The target is the flagellar protein FliJ from Mizugakiibacter.

Target sequence: MSRRADSMGKAAELAGERAGSAGRRLAEQQRLLASGEAQLRELEHFRDEYAGTLQGGVDVRALLNHRQFLQRINEAIEHQRGVVQRQREALEQERIRWLAARSRAKALESVARRFQDADRRADERREQAQADERTQRPPAAPWSDEDG

Starting binder sequence: SKKLKKLKKSKDYKELVKEARKIIKKSNGPGQKVVKFLGKMGLPILENSNDPEDFKKVFEALKKFKKNPDDPDAQMDFLDFLLEVLKKQNEQ

Folding the sequences together gives this model.
């Protein structure tokens, strides 16, 4: 194997490791976003359910408590929406980084394969030429033998 | 951190989680939806917290719920605390 092919193979391995690392970061960011979205859905679901429990009674204290609690739920929802939005932005950045790393690794793997294939074909031609040389080596030439 | 991992293995943390689950299972009075929601949301938020003081605050809030789980002021205090923890996590 040539020095050039060996060097390209090592470069392809490093690029593959970097793509793998980027893939792991992307997966982790996806898990964080999924968790944040689940929390937002739980808050929104509870808010809708709690809002539907409004009693038409004359108890002012109960109405004030209900409204105050809804205000706090809405604040939590708004805050969580901000969290989710930032997580979406972070996910997009990790996706961009992963695509770039994957593309680079793929390109270097292609180049490394071409060098390895060229080395293999060169070895095969050398071995065939050596085999051809052995089969076509003339015997001791009878007509160069002046006796006979 | 090491301090957080040690706290999560502690007797106080295990008791906190146990009390939260008891409150969630036993809540049948008015506002039980609120108590169940706060427990359901609070435990995962607490488990992701990096501040040991959050565990102590949740533990005290749960003791308050245990005494009077339908108290609107106790419910509001706990929600305000959860919002505070969410804000801390967002700043990270």
């Amino acid at each position: 194997m040539s020095r050039r092919a060996d060097s390209m193979g090592k470069a392809a391995e490093l690029a593959g490791e970097r793509a793998g690392s980027a893939g792991r970061r992307l997966a982790e960011q996806q898990r964080l976003l999924a968790s944040g979205e689940a929390q937002l859905r739980e808050l929104e679901h509870f808010r809708d359910e709690y809002a539907g429990t409004l009693q038409g009674g004359v108890d002012v204290r109960a109405l004030l408590n209900h409204r105050q609690f809804l205000q706090r739920i809405n604040e939590a929802i708004e805050h969580q929406r901000g969290v989710v939005q930032r997580q979406r932005e972070a996910l997009e950045q990790e996706r961009i980084r992963w695509l770039a790393a994957r593309s680079r690794a793929k390109a270097l793997e292609s180049v490394a394969r071409r060098f390895q294939d060229a080395d293999r074909r060169a070895d095969e031609r050398r071995e065939q030429a050596q085999a051809d040389e052995r089969t076509q080596r003339p015997p001791a030439a009878p007509w160069s033998d002046e006796d006979g | 951190s090491k301090k957080l991992k040690k706290l999560k293995k502690s007797k106080d943390y295990k008791e906190l989680v146990k009390e939260a689950r008891k409150i969630i299972k036993k809540s049948n009075g008015p506002g039980q939806k609120v108590v169940k929601f706060l427990g359901k949301m609070g435990l995962p938020i607490l488990e992701n917290s990096n501040d040991p003081e959050d565990f102590k605050k949740v533990f005290e809030a749960l003791k308050k719920f245990k005494k009077n789980p339908d108290d609107p002021d106790a419910q509001m205090d706990f929600l305000d605390f959860l919002l505070e923890v969410l804000k801390k996590q967002n700043e990270q």

Every structure and every effect on binding described here comes from computation, not from experiment.

## Design 1: K40R and L79Q

In the starting binder, K40 forms a salt bridge with the target's E42, and L79 packs against the target's F69 and R72. The pair K40R and L79Q is predicted to impair binding, so the starting design remains the current lead. No reliable bound arrangement emerges. Arginine preserves the charge at position 40, which makes L79Q the likelier cause: it puts a polar amide where leucine covered an aromatic ring.

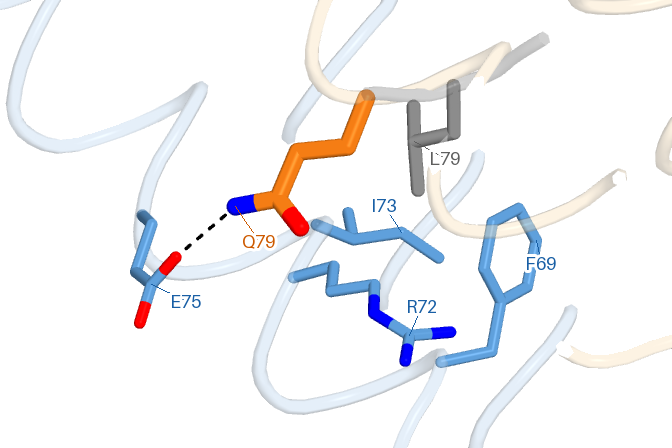
L79Q beside the target's F69, R72, I73 and E75, with the old side chain in gray, the new one in orange and target residues in blue. Each close-up shows one of several predicted models, with close polar atoms joined by dashes; the discussion ignores those that don't recur across predictions.

## Design 2: M76R and L83Y

The binder's M76 lies against the target's Q68, F69 and R72, while L83, farther along the same helix, touches the target's A76. With M76R and L83Y, predicted affinity falls relative to the current lead, and neither change is kept. The model cannot place this binder with confidence. A positive charge beside the target's R72 could be repulsive, and tyrosine may fit poorly against A76, but the two effects cannot be separated.

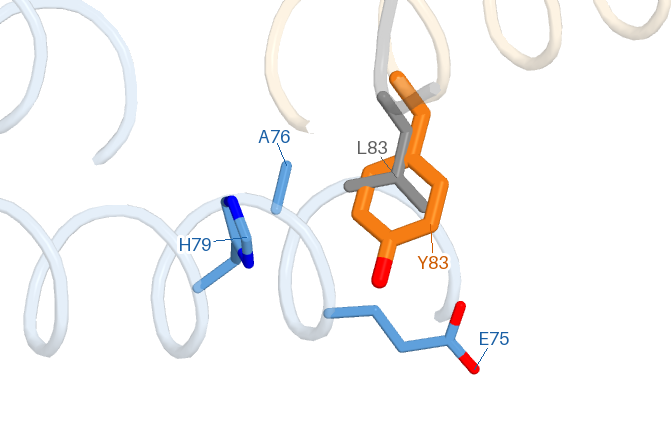
L83Y with the target's E75, A76 and H79.

## Design 3: L86Q and N90D

Near the binder's C-terminus, L86 grazes the target's Q39, H79 and Q80, and N90 rests on the target's V83. The computed verdict on L86Q with N90D is a probable gain in affinity, and this design becomes the current lead.

D90 keeps the contact with V83 and adds a hydrogen bond to the target's H79, while Q86 only brushes Q39 and Q80. Polar side chains plausibly suit this polar stretch of the target. The gain comes even though the binder's M41 and P72 lose their packing on the target's L43 and N65.

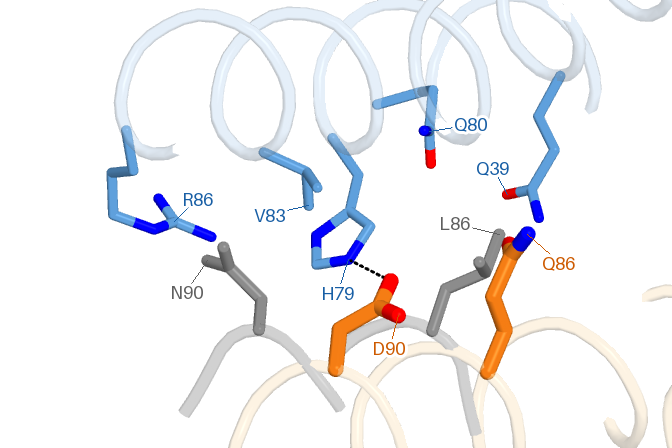
N90D and L86Q with the target's Q39, H79, Q80, V83 and R86.

## Design 4: M76K and D80Q

In the current lead, M76 packs on the target's Q68 and F69, and D80 lies against the target's R72 in a salt bridge. Together, M76K and D80Q are predicted to impair binding severely, and both are dropped. The complex has no dependable pose. The pair removes a negative charge and adds a positive one near R72, so unfavorable electrostatics is a reasonable explanation. Both designs with a cation at binder position 76 have now fared poorly, though each carries a second change.

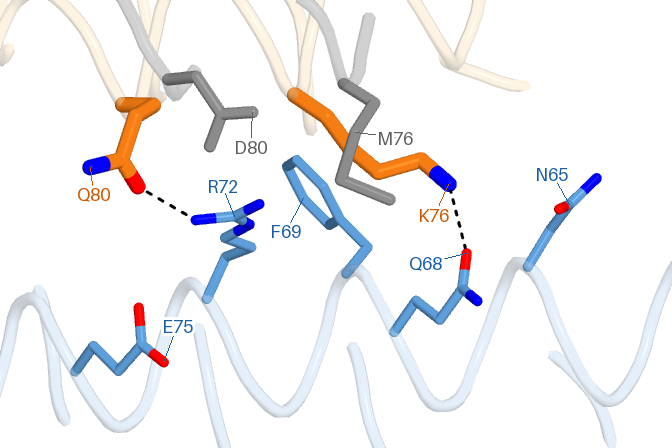
M76K and D80Q with the target's N65, Q68, F69, R72 and E75.

## Design 5: V34K and M76L

The binder's V34 touches the target's aromatic Y50 and F69, and M76 meets Q68 and the same F69. For the V34K and M76L variant, modelled affinity rises, and both changes pass into the current lead.

K34 still packs on both rings and also hydrogen-bonds to the target's N65, while L76 retains the methionine's contacts. Elsewhere, the binder's F37 reaches F69 and the backbone of P72 bonds to N65. Lysine can lay its hydrocarbon stem along a ring while its tip finds a polar partner, which may help here, although either change could account for the gain.

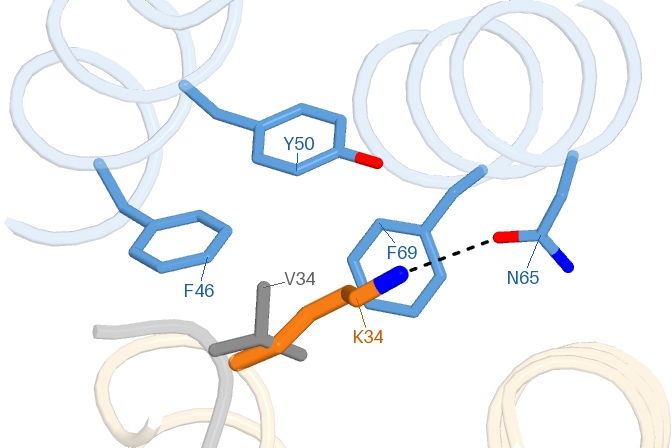
V34K with the target's F46, Y50, N65 and F69.

## Design 6: D73E and Q75V

Two binder residues sit at the margin of the interface, D73 just reaching the target's N65 and Q75 just reaching F69. The prediction for D73E with Q75V is a large loss in affinity, so the current lead stands.

E73 has no lasting partner, V75 packs on F69, and the binder's M41 gains contact with the target's A76. These contacts do not explain the loss. One possibility is that valine, branched close to the backbone, destabilizes the binder's helix.

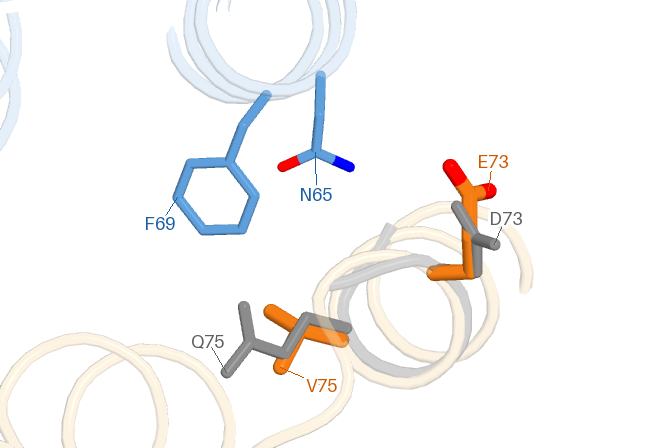
Q75V and D73E with the target's N65 and F69.

## Design 7: A74K and L83F

The binder's A74 makes no persistent contact with the target, whereas L83 packs on the target's R72, E75 and A76. Combining A74K with L83F is expected to improve binding, and the result is the new current lead.

K74 also stays clear of the target. F83 keeps E75 and A76 and exchanges R72 for H79. The binder's L79 gains the target's I73, K87 gains H79 and D90 gains the target's V83, while Q86 and D90 lose packing on H79 and D90 loses a salt bridge to R86. Repacking around the phenylalanine is a plausible cause, though an indirect contribution from K74 remains possible.

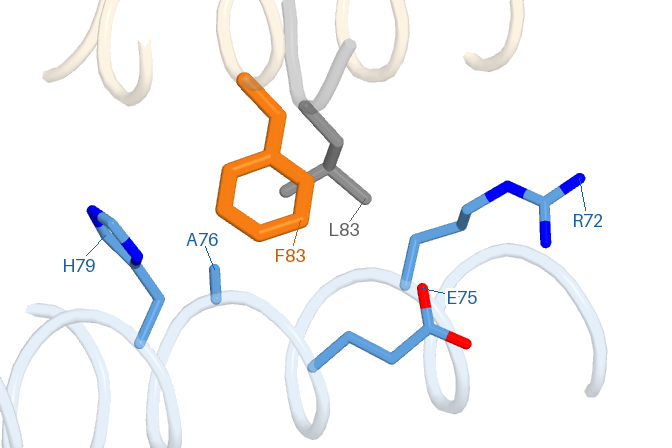
L83F with the target's R72, E75, A76 and H79.

## Design 8: F37Y and Q86Y

The binder's F37 sits in a hydrophobic patch formed by the target's L43, F46, F69 and I73, and Q86 lightly touches the target's Q39. With F37Y and Q86Y, computed affinity falls steeply, and the design is set aside. No trustworthy complex is obtained. Burying a hydroxyl without a hydrogen-bond partner is costly, which makes F37Y a natural suspect, but the added bulk at binder position 86 could also interfere.

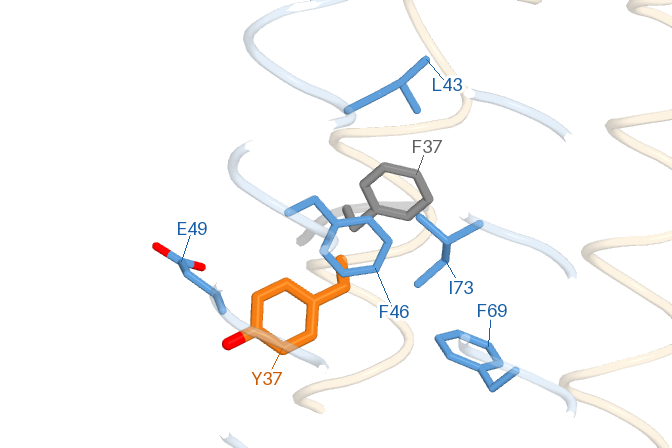
F37Y with the target's L43, F46, E49, F69 and I73.

## Design 9: P44Y and F83V

The binder's P44 has no stable contact with the target, and F83 lies on the target's E75, A76 and H79. P44Y with F83V is modelled as a probable gain in affinity, and the current lead takes on both changes.

Y44 spreads over the target's S35, G36, Q39 and Q80 and hydrogen-bonds to Q80. The binder's smaller V83 packs on R72 and A76. Its M41 regains the target's L43 and Q86 settles against A76 and H79, while L79 and D90 each give up some packing. Small serine and glycine residues leave room for a ring, so tyrosine probably extends the interface into unused surface. Removing a proline may also steady the binder's helix.

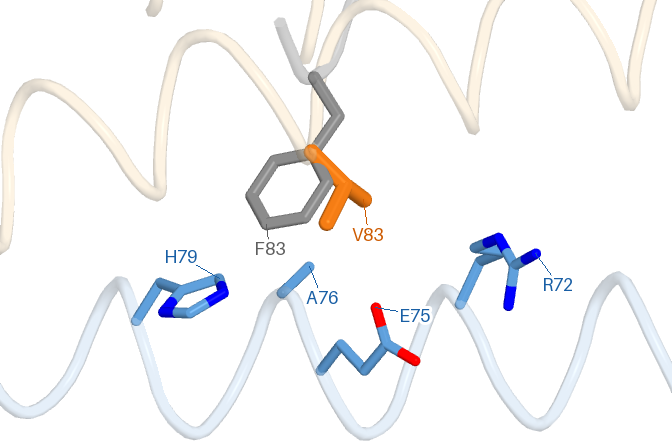
F83V with the target's R72, E75, A76 and H79.

## Design 10: L38N and L76Q

The binder's L38 and L76 both pack on the target's F69, and L76 also touches Q68. Introducing L38N and L76Q is predicted to weaken binding, so both leucines stay.

N38 scarcely reaches F69, and Q76 keeps F69 but loses Q68. Contacts from the binder's M41, P72 and V83 also lapse. Two amides probably make a poorer cover for the target's phenyl ring than two leucines, though this design alone cannot say which matters more.

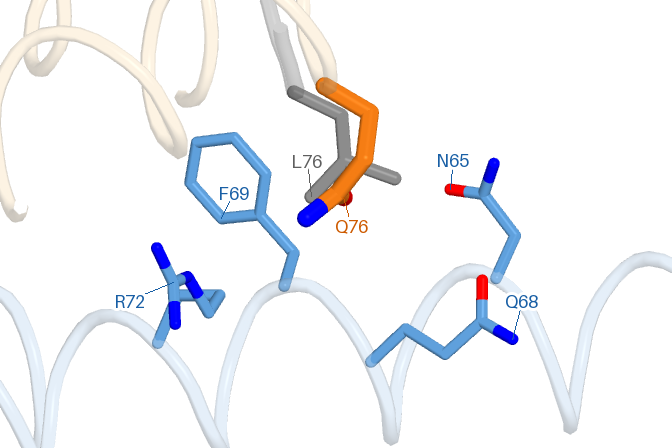
L76Q with the target's N65, Q68, F69 and R72.

## Design 11: D80S and E84D

The binder's D80 packs on the target's R72 and pairs with its charge, while E84 has no regular partner. For the D80S and E84D variant, predicted affinity stays about level, and the current lead is retained.

S80 hydrogen-bonds to R72, and D84 takes over the salt bridge. The binder's K87 pairs with the target's E75 but also approaches the like-charged R72, and M41 and Q86 lose contacts. These exchanges appear to cancel, with the target's arginine still supplied with polar partners.

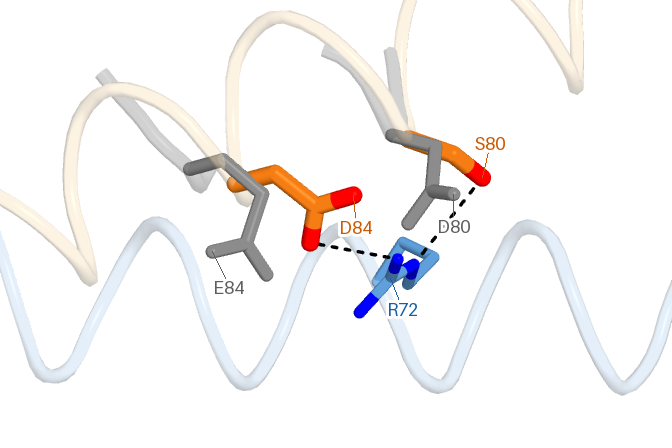
D80S and E84D with the target's R72.

## Design 12: K26E and F59M

Neither K26, in the binder's second helix, nor F59, in its fourth, has a sustained contact with the target. K26E with F59M probably makes no real difference to computed affinity, and neither is adopted. The new side chains also remain off the interface, which fits the result. The binder's M41, V83 and D90 lose some packing at no evident cost.

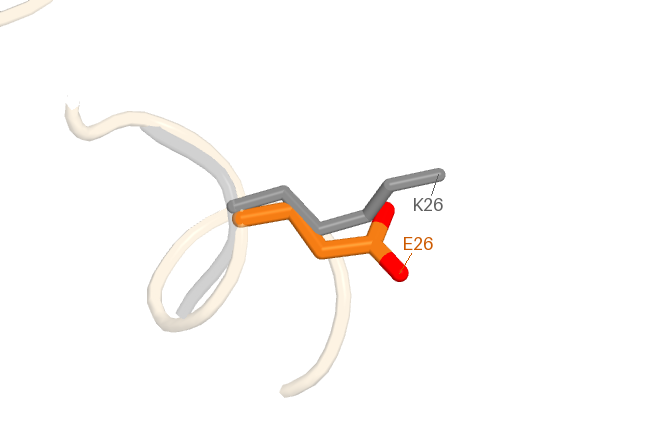
K26E, with no target residue near enough to be drawn.

## Design 13: D77A and D80S

The binder's D77 has no steady partner on the target, while D80 holds the salt bridge to the target's R72. The combination of D77A and D80S leaves predicted binding essentially unmoved, and the current lead stays.

A77 makes no lasting contact, S80 again hydrogen-bonds to R72, and the binder's K87 pairs with the target's E75. Some packing by the binder's M41, V83 and Q86 is lost. This time no new acid replaces D80, suggesting that its salt bridge is dispensable when other polar contacts compensate.

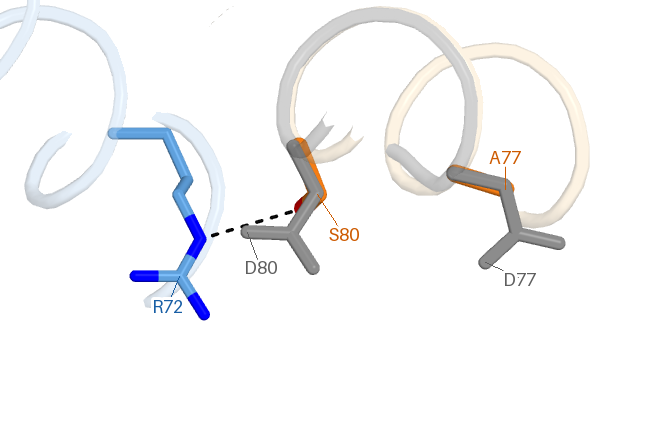
D80S and D77A with the target's R72.

## Design 14: K40R and F59M

The binder's K40 pairs with the target's E42, and F59 lies away from the interface. With K40R and F59M, modelled affinity holds roughly steady, and the changes are not carried forward.

R40 preserves the salt bridge and also packs on E42, M59 stays out of contact, and the binder's M41, Q86 and D90 shed some packing. Either cation seems to serve at position 40. That strengthens the case against L79Q in design 1, although the surrounding sequence now differs.

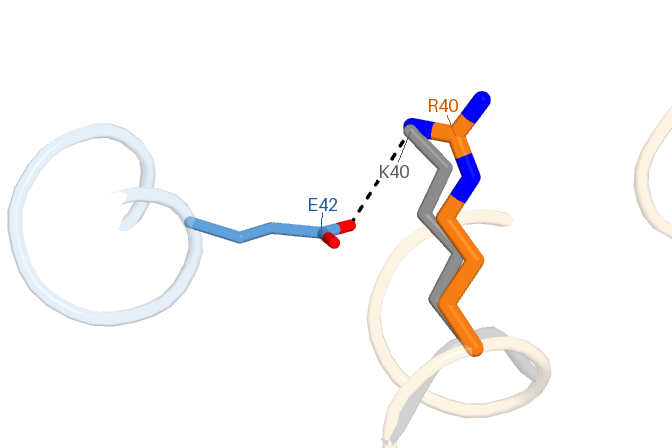
K40R with the target's E42.

## Design 15: K34V and L76Q

In the current lead, K34 packs on the target's Y50 and F69, and L76 on Q68 and F69. The computed reading of K34V with L76Q is probably no real difference, so the current lead continues.

V34 packs on the target's F46 and F69, and Q76 keeps both of leucine's partners. The binder's F37 loses F69, and M41 and P72 also lose contacts, while K87 moves near the target's E75 and R72. Lysine at 34 thus appears optional. Since glutamine at 76 is tolerated here, L38N becomes the likelier source of the loss in design 10.

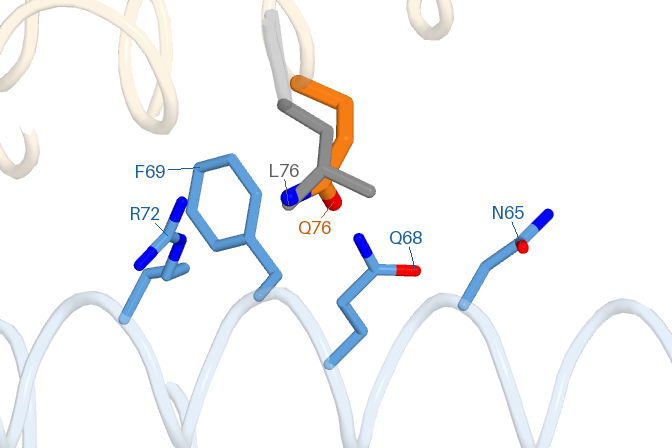
L76Q with the target's N65, Q68, F69 and R72.

## Design 16: Y44L and Q89K

The binder's Y44 covers the target's S35, G36, Q39 and Q80 and hydrogen-bonds to Q80, while Q89 skims the target's V83 and R86. Y44L with Q89K is expected to impair binding, and both are discarded.

L44 reaches only Q39, and K89 has no stable contact. The binder's V83 and Q86 lose the target's A76, and Q86 loses its hydrogen bond to Q80, though K87 gains a salt bridge to E75. Leucine lacks tyrosine's flat face and hydroxyl, which probably explains much of the loss. A lysine near the target's R86 may add to it.

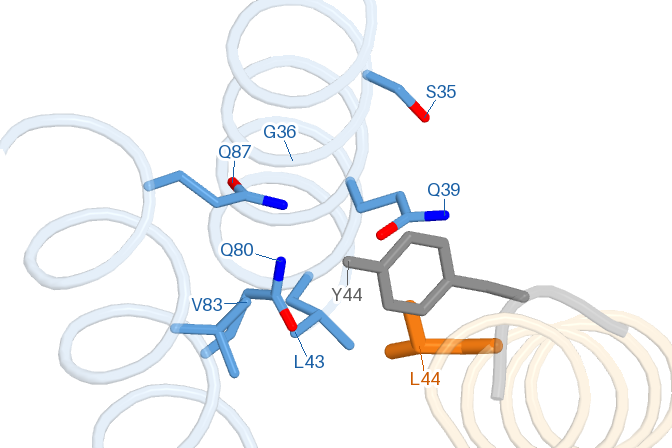
Y44L with the target's S35, G36, Q39, L43, Q80, V83 and Q87.

## Design 17: L76A and K87R

The binder's L76 rests on the target's Q68 and F69, and K87 on the target's H79. For the L76A and K87R variant, predicted affinity remains about the same, and the current lead is unchanged.

A76 in the binder only grazes F69, and R87 has no persistent partner. The binder's F37, M41 and P72 lose contacts, while its V83 gains the target's E75. The thinner packing does not explain the level result, but it suggests that binder position 76 need not be large.

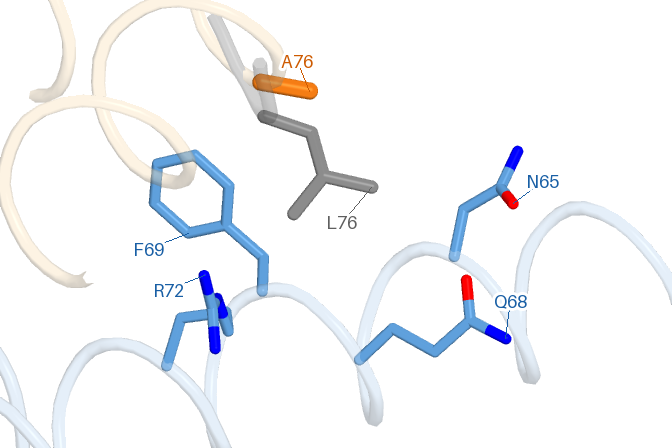
L76A with the target's N65, Q68, F69 and R72.

## What the predictions favor

The best overall is design 9, which is predicted to bind far better than the start and has a confidently modelled interface. It differs from the start by V34K, P44Y, A74K, M76L, L83V, L86Q and N90D.

Final binder sequence: SKKLKKLKKSKDYKELVKEARKIIKKSNGPGQKKVKFLGKMGLYILENSNDPEDFKKVFEALKKFKKNPDDPDKQLDFLDFLVEVQKKQDEQ

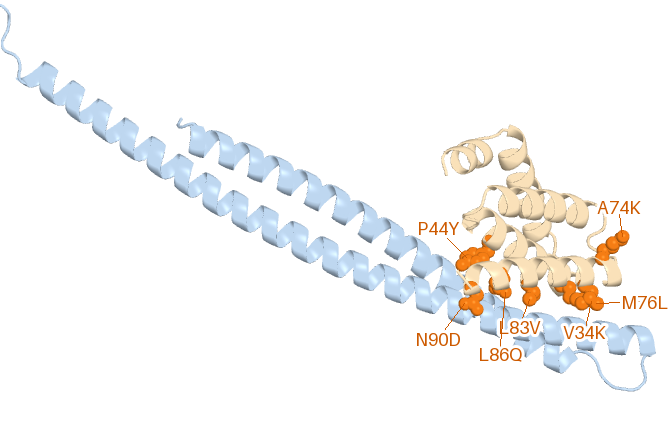
The final complex, with the target in pale blue, the binder in pale orange and side chains that differ from the start as orange spheres.

The predictions favor a binder whose third and fifth helices cover the target's hydrophobic L43, F46, F69 and I73. Phenylalanine at binder position 37 and leucines at 38 and 79 supply that cover. Tyrosine at 44 extends it over the target's S35 and G36 and bonds to Q80. Binder position 34 accepts lysine or valine, 83 accommodates leucine, phenylalanine or valine, and 76 tolerates uncharged side chains of varied size.

Around this center, the models favor complementary polar groups: a cation at binder position 40 for the target's E42, aspartate or serine at 80 for R72, and glutamine at 86 with aspartate at 90 for the region of Q80 and H79. In the final model, the binder's K33 also pairs with the target's E49.

The changes to avoid are added polarity at binder positions 37, 38 and 79, positive charge at 76, leucine in place of Y44, and the combination of D73E with Q75V. Because every change comes with a partner, these preferences for single positions remain inferences.